Mutations at the interface between a nanobody and a bacterial nucleotidyltransferase domain protein

The surface covered by the binder was a short, glutamate-rich helical stretch of the target, a bacterial polymerase beta nucleotidyltransferase domain-containing protein. The binder was a nanobody of 115 residues. All structures and outcomes described here were computed, and none was tested by experiment.

Target sequence: MGINSVYDGGKEENYNMNIMPVSELIDKVEEICKANGVKRLDLFGSFATGTATDTSDIDFVVYGCEDILELEEALEEIPTLRKIDIFDYENIHNEFLLEDIKKYGKQIY

Starting nanobody sequence: QVQLVESGGALVQPGGSLRLSCAASGFISSKAILRWYRQAPGKEREWVAGMTVSRGYTSYEDSVKGRFTISRDDARNTVYLQMNSLKPEDTAVYYCNVRQGVHYWGQGTQVTVSS

In silico complex, binder last:
């Protein structure tokens, strides 16, 4: 199951990376984050505030991420052209960003 | 299978600079993660810096951030660690690591910062 090589060796004619529903994208991000030991995941930015457009990046905040390099690499496997931005909470030093995360973030788990 | 050979370790004065090289022989996957670790006498090996091959995302341990830079030369199949503003606390054996399925390690290169 987790090693489903996928779609039969690369026959992806009907596999359209540009139209993945945002809810499905969020589910895939959640699954990967849990698999990588992330203790908490928030949705942030325009998708959290309801101001996102068709071209908006999707922003997440991860808490308790022990290895951001492994997480970033794992997220590259999601078949989407939408940019996924990860904010590593424990390594954020910008006070204004931290306050915005607290105020506007929406906890996924 | 990948073989890794580090070089560039030396004795240097505090405040000095060194560049370590990690020459790889063999295939490095586009999904590999490249890392430098170090181990000081009597201490456990600790992570220092890393980067993804795919998009070049870099990350650094706090004590070296702003002083060390990891980089890569695809044509030479070589990973670098540029170390500036060296401190006695940076004294250690430095190891190159490539993760692609399993971890591959080099034999290490000694960096000594005298004070």
């Amino acid at each position: 199951m987790g090693i489903n090589s996928v779609y039969d060796g690369g026959k992806e004619e009907n596999y359209n990376m540009n139209i993945m529903p945002v809810s499905e994208l969020i589910d895939k991000v959640e699954e990967i984050c849990k698999a990588n030991g992330v203790k908490r995941l928030d949705l942030f930015g325009s998708f959290a505030t309801g101001t996102a457009t068709d071209t908006s990046d999707i922003d997440f905040v991860v808490y308790g991420c022990e290895d951001i390099l492994e997480l970033e690499e794992a997220l590259e496997e999601i078949p989407t052209l939408r940019k996924i931005d990860i904010f590593d909470y424990e390594n954020i030093h910008n006070e204004f960003l931290l306050e915005d995360i607290k105020k506007y973030g929406k906890q996924i788990y | 299978q990948v073989q890794l050979v580090e070089s560039g370790g030396a004795l240097v004065q505090p405040g000095g600079s060194l560049r370590l090289s990690c020459a790889a022989s063999g295939f490095i996957s586009s999904k590999a993660i490249l890392r430098w670790y170090r181990q000081a006498p009597g201490k456990e090996r600790e992570w220092v810096a890393g980067m993804t091959v795919s998009r070049g995302y870099t990350s650094y341990e706090d004590s070296v951030k702003g002083r060390f830079t990891i980089s890569r030369d695809d044509a030479r199949n070589t990973v670098y660690l540029q170390m500036n503003s060296l401190k006695p606390e940076d004294t250690a054996v430095y190891y190159c690591n490539v993760r692609q399925g399993v971890h591959y390690w080099g034999q290490g290169t000694q960096v000594t910062v005298s004070s």

Residues were numbered sequentially along each chain, without an antibody numbering scheme. At one end of the site, the nanobody's Ile33, Tyr57 and Ser59 gathered around target Leu69, while its Arg35 and Arg99 paired with nearby acidic side chains. Further along, binder Ser54, Arg55 and Lys31 met target Glu73, Glu76 and Glu77. This starting design was the first lead.

Design 1. Y57S removed a CDR2 ring that lay against target Ile68, Leu69 and Glu72. Predicted binding showed essentially no change, and the lead was kept. The serine hydrogen-bonded to Glu72, and binder Arg55 gained a hydrogen bond to the backbone of target Ile84, which together may have offset the lost packing.

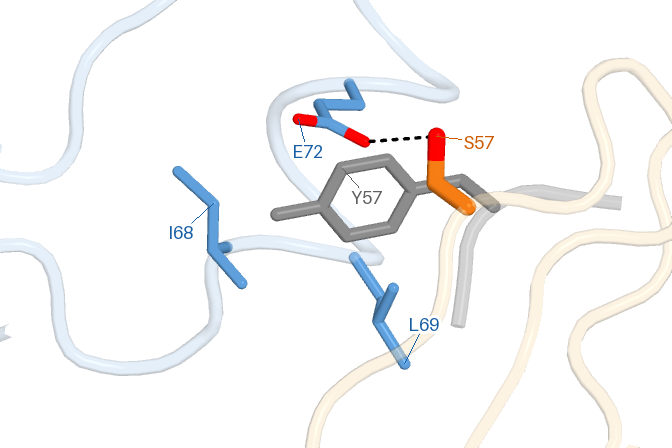
Y57S beside target Ile68, Leu69 and Glu72, with the old side chain gray, the new one orange and the target residues blue. In every panel, a dashed line is a polar contact in that particular model; the discussion ignores those that don't recur across predictions.

Design 2. I33V shortened a CDR1 side chain resting on target Leu69, Glu70 and Glu73. Predicted affinity turned out far lower. The nanobody could not be placed reliably, suggesting that the extra carbon of isoleucine was needed for a close fit to the helix.

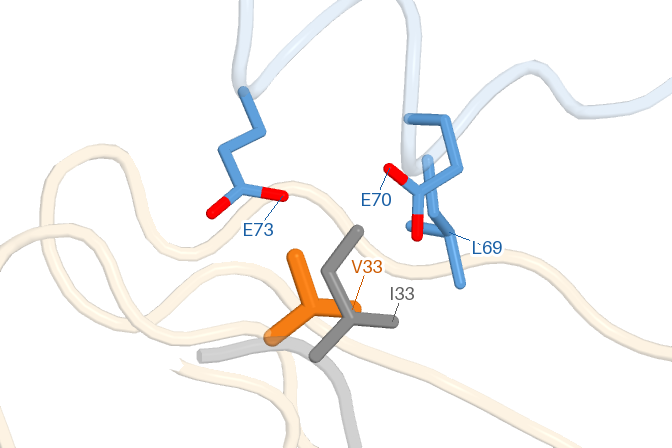
I33V with target Leu69, Glu70 and Glu73.

Design 3. T52S took a methyl group from a CDR2 residue that only grazed target Leu69 and Glu73. The mutation rendered the modelled binder much less sticky toward the target. No dependable pose emerged, and such light contacts did not explain so large a loss.

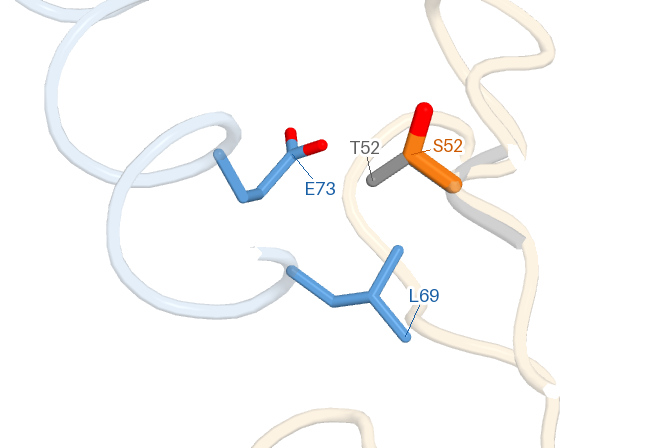
T52S laid onto the earlier pose, with target Leu69 and Glu73.

Design 4. S54N put an amide in place of the CDR2 hydroxyl that hydrogen-bonded to target Glu73. Against the current lead, it lost on predicted binding. Its placement was uncertain; asparagine may have disturbed the hydrogen bond without offering a charge in return.

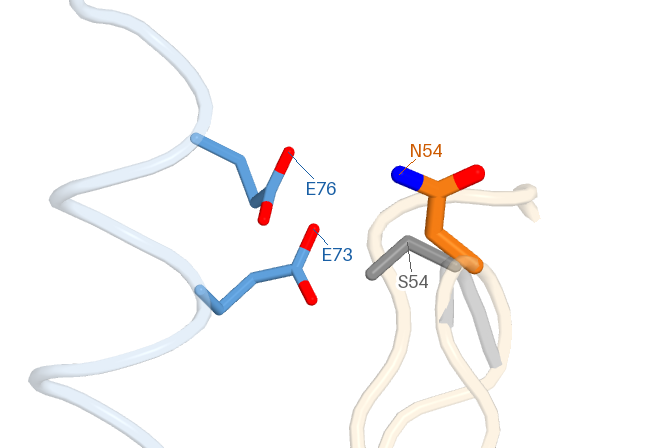
S54N laid onto the earlier pose, with target Glu73 and Glu76.

Design 5. R55E reversed the charge of a CDR2 residue that lay against target Glu76 and formed a salt bridge with it. The predicted change in binding was a large decrease. The complex had no trustworthy arrangement, plausibly because the new carboxylate was repelled by the acidic helix.

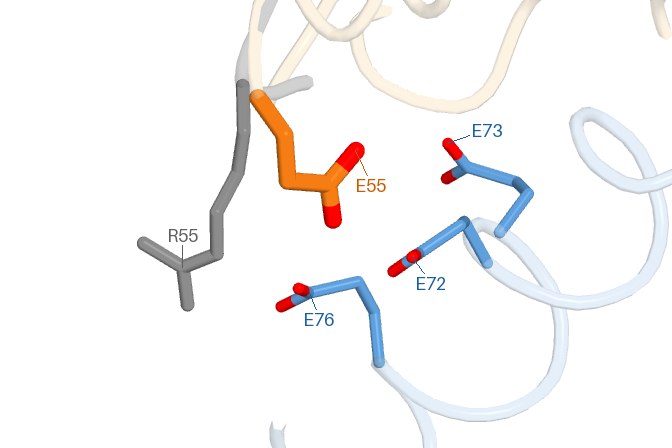
R55E laid onto the earlier pose, with target Glu72, Glu73 and Glu76.

Design 6. S54R replaced the serine bonded to target Glu73 with a long, positively charged side chain. Computed affinity turned out far higher, and this design became the current lead. Arg54 formed salt bridges with target Glu73 and Glu77, while binder Thr52 gained packing and a hydrogen bond with target Glu76. Charge and reach, both greater than those of serine or asparagine, probably suited this cluster of acids.

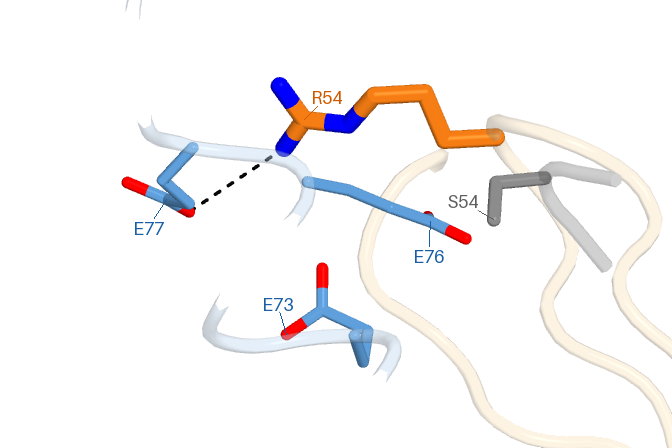
S54R with target Glu73, Glu76 and Glu77.

Design 7. T52Y introduced an aromatic ring where threonine now touched target Glu73 and Glu76 and hydrogen-bonded to the latter. The binder was predicted to hold the target far more weakly. It had no reliable pose, perhaps because the ring was too bulky for this space.

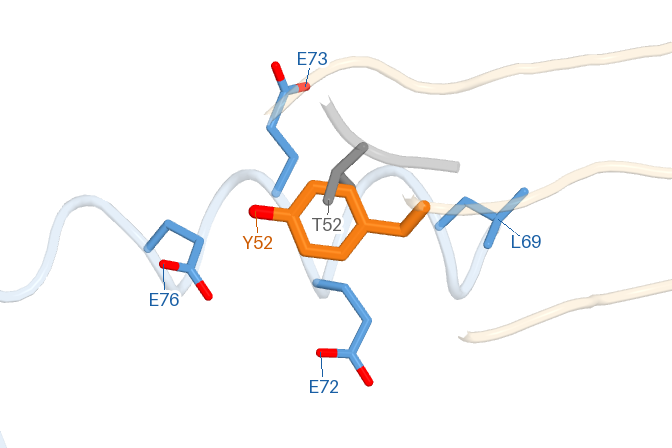
T52Y with target Leu69, Glu72, Glu73 and Glu76.

Design 8. R55E was made in the lead carrying Arg54, where Arg55 rested against target Glu76. Against that lead, it lost heavily on predicted binding. Its position on the target was unresolved, so the neighbouring positive charge apparently could not compensate for an acid here.

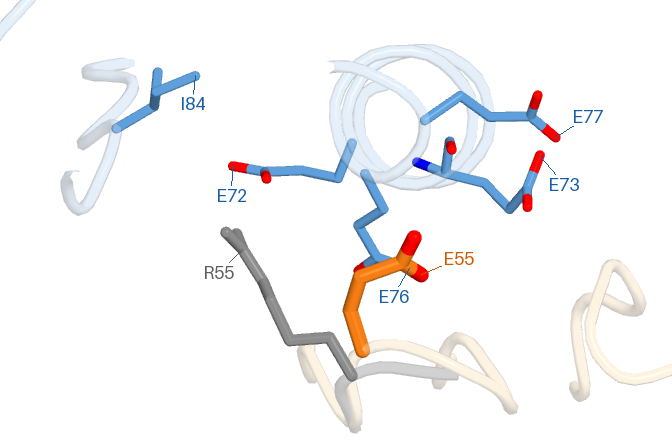
R55E laid onto the earlier pose, with target Glu72, Glu73, Glu76, Glu77 and Ile84.

Design 9. R99I placed a branched hydrocarbon in CDR3, where arginine had contacted target Glu70 through packing and a salt bridge. Predicted binding decreased sharply. No convincing complex was obtained, and isoleucine presumably left the carboxylate short of a polar partner.

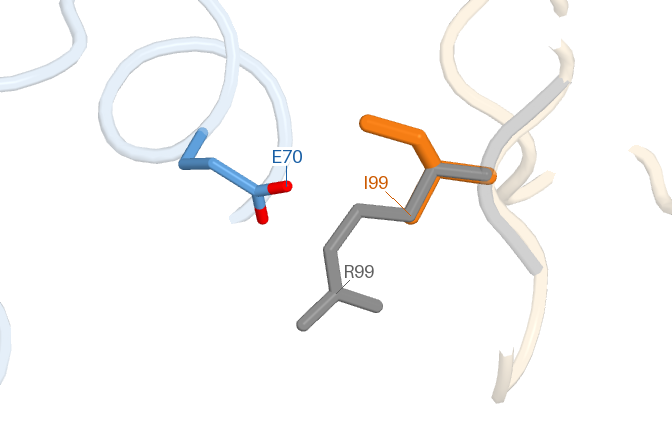
R99I laid onto the earlier pose, with target Glu70.

Design 10. G50S added a side chain to a CDR2 glycine in marginal contact with target Leu69. Expected affinity came out far lower. The binding geometry was uncertain, but even a small side chain may have crowded the space around the leucine.

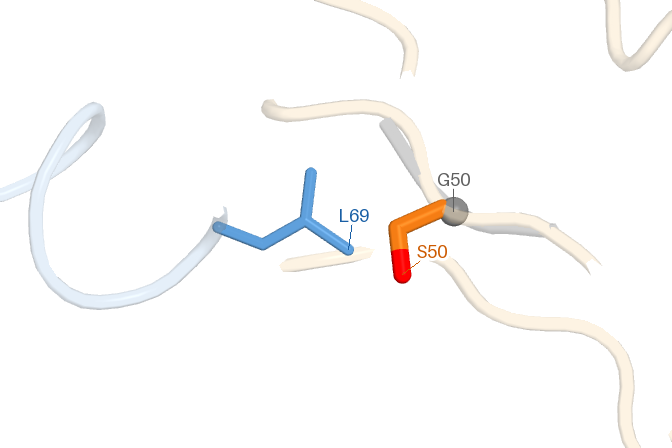
G50S laid onto the earlier pose, with target Leu69.

Design 11. R55N exchanged the arginine lying on target Glu76 for a short, neutral amide. This left the modelled binder much less sticky. It could not be positioned with confidence, which suggested that repulsion alone had not accounted for R55E and that the length or charge of arginine mattered in itself.

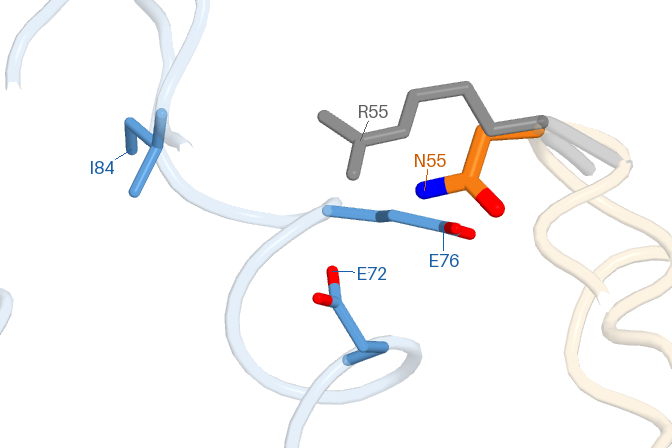
R55N laid onto the earlier pose, with target Glu72, Glu76 and Ile84.

Design 12. R54K substituted lysine for the arginine that bridged target Glu73 and Glu77. Against the current lead, it won on predicted binding and was carried forward. Lys54 kept only the Glu77 salt bridge, binder Lys31 lost its own bridge to that residue, and binder Thr52 gained contact with target Glu72. Salt bridges alone did not explain the gain; the slimmer cation may have let CDR2 settle more comfortably.

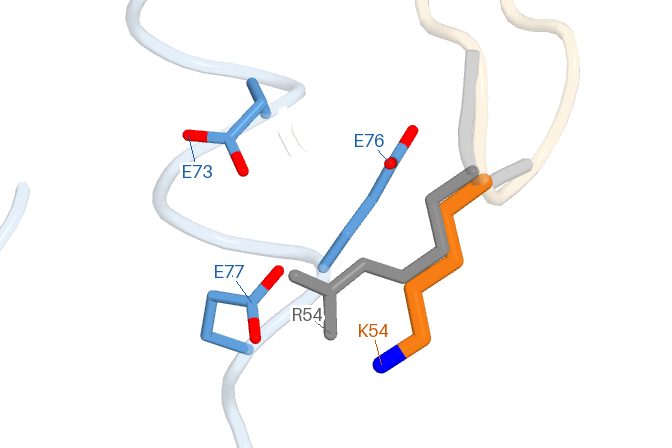
R54K with target Glu73, Glu76 and Glu77.

Design 13. I33K brought a positive charge to the position that sat against target Leu69, Glu70 and Glu73. The computed change in binding was a large decrease. No credible pose was found despite the nearby acids. Taken with I33V, this suggested a need for a hydrophobic side chain of a particular size.

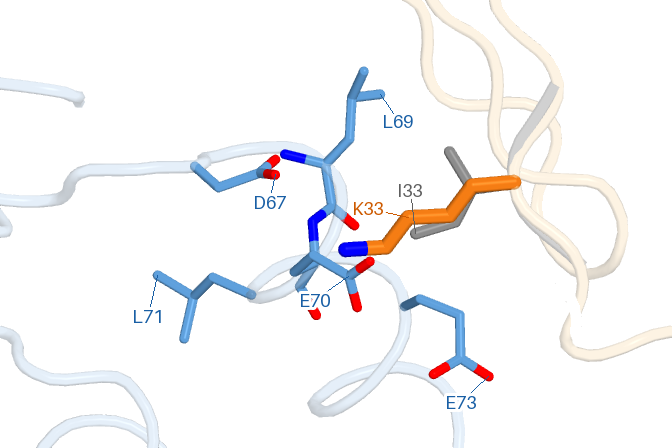
I33K laid onto the earlier pose, with target Asp67, Leu69, Glu70, Leu71 and Glu73.

Design 14. Y57F removed the hydroxyl from the ring covering target Ile68, Leu69 and Glu72. Predicted affinity turned out higher, and the design became the current lead. Phenylalanine touched the same residues, so the contacts gave no direct explanation. It may have been easier to bury than tyrosine, while preserving the packing that serine had traded away.

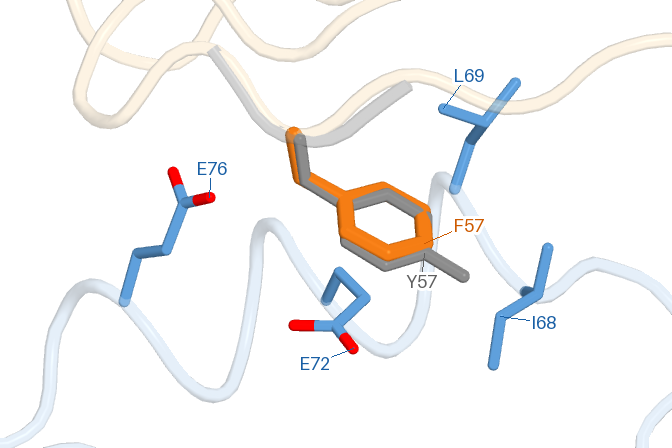
Y57F with target Ile68, Leu69, Glu72 and Glu76.

Design 15. R35L replaced a CDR1 arginine that formed salt bridges with target Asp67 and Glu70 and leaned on Leu69. The mutation made the binder's predicted grip far weaker. Leu35 merely brushed Leu69, and binder Thr52 lost contact with target Glu72. Binder Lys31 gained contact with target Glu73 and binder Arg99 bridged to Asp67, but these apparently could not replace the lost charge pairs.

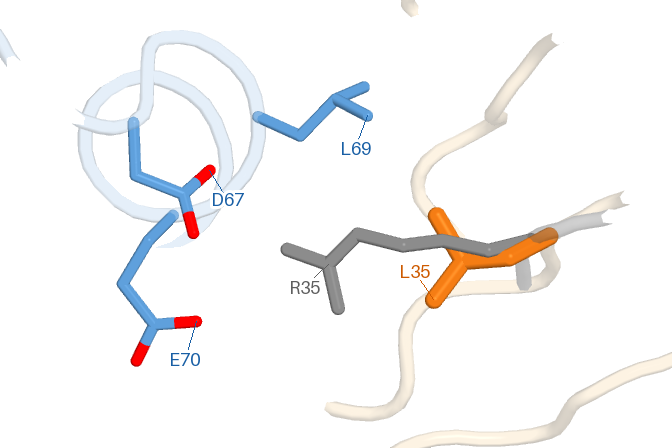
R35L with target Asp67, Leu69 and Glu70.

Design 16. R99Q put a neutral amide in place of the arginine paired with target Glu70. It roughly tied on predicted binding with the current lead, which was retained. Gln99 hydrogen-bonded to Glu70, although binder Arg35 lost its bridge to that residue and binder Arg55 its hydrogen bond to the backbone of target Thr80. Set beside R99I, this implied that a polar partner for Glu70 could suffice without a charge.

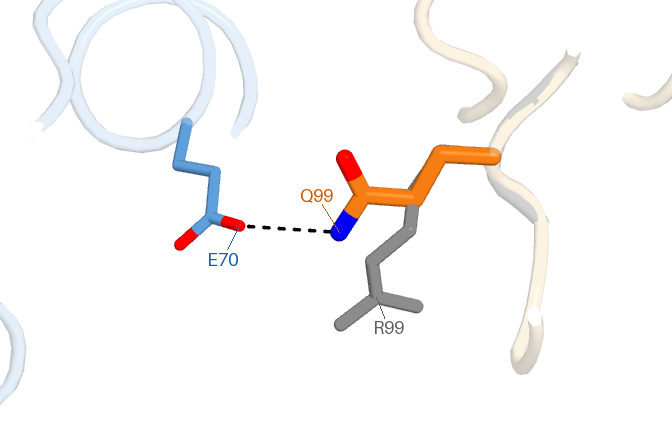
R99Q with target Glu70.

Design 17. T52Y was made in the lead carrying Lys54 and Phe57, where threonine touched target Glu72, Glu73 and Glu76 and hydrogen-bonded to Glu76. Predicted binding showed a steep decrease. The pose was unreliable, and with serine also disfavored, the site appeared to fit threonine closely.

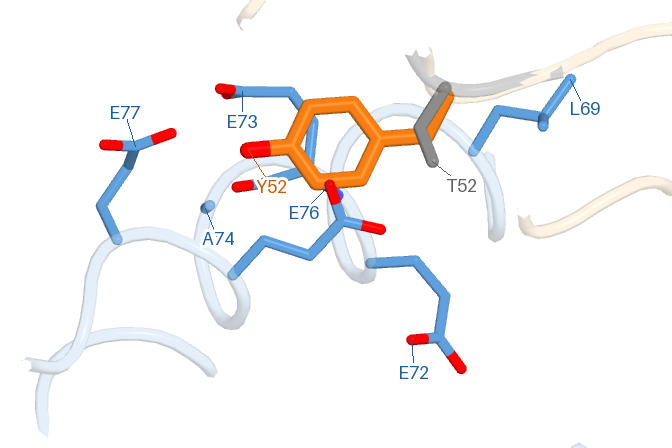
T52Y laid onto the earlier pose, with target Leu69, Glu72, Glu73, Ala74, Glu76 and Glu77.

The best design overall was Design 14, which differed from the start by S54K/Y57F. It was predicted to bind far better than the starting nanobody, and its interface was modelled with confidence.

Final nanobody sequence: QVQLVESGGALVQPGGSLRLSCAASGFISSKAILRWYRQAPGKEREWVAGMTVKRGFTSYEDSVKGRFTISRDDARNTVYLQMNSLKPEDTAVYYCNVRQGVHYWGQGTQVTVSS

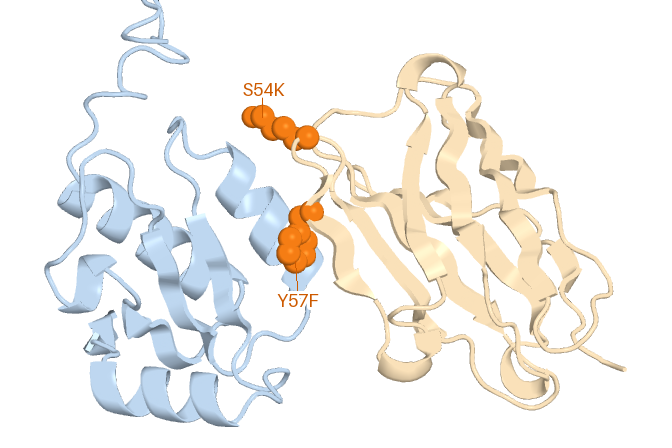
The final complex, with the target pale blue, the binder pale orange and the S54K/Y57F side chains as orange spheres.

The predictions favored a binder that enclosed target Leu69 snugly and met the surrounding acids with basic or polar groups. Around that leucine, the preferred binder residues were isoleucine at 33, phenylalanine at 57 and glycine at 50, with the untested Trp47 and Ser59 also in contact. Toward target Asp67 and Glu70, the predictions favored arginine at 35 and a hydrogen-bond donor, arginine or glutamine, at 99. Along target Glu72 to Glu77, they favored threonine at 52, arginine at 55 and a long cation at 54, with lysine ahead of arginine. They weighed against an acid or short amide at 55, asparagine at 54, hydrocarbon replacements at 35 or 99, a shorter or charged residue at 33, added bulk at 50, and a smaller or much larger side chain at 52.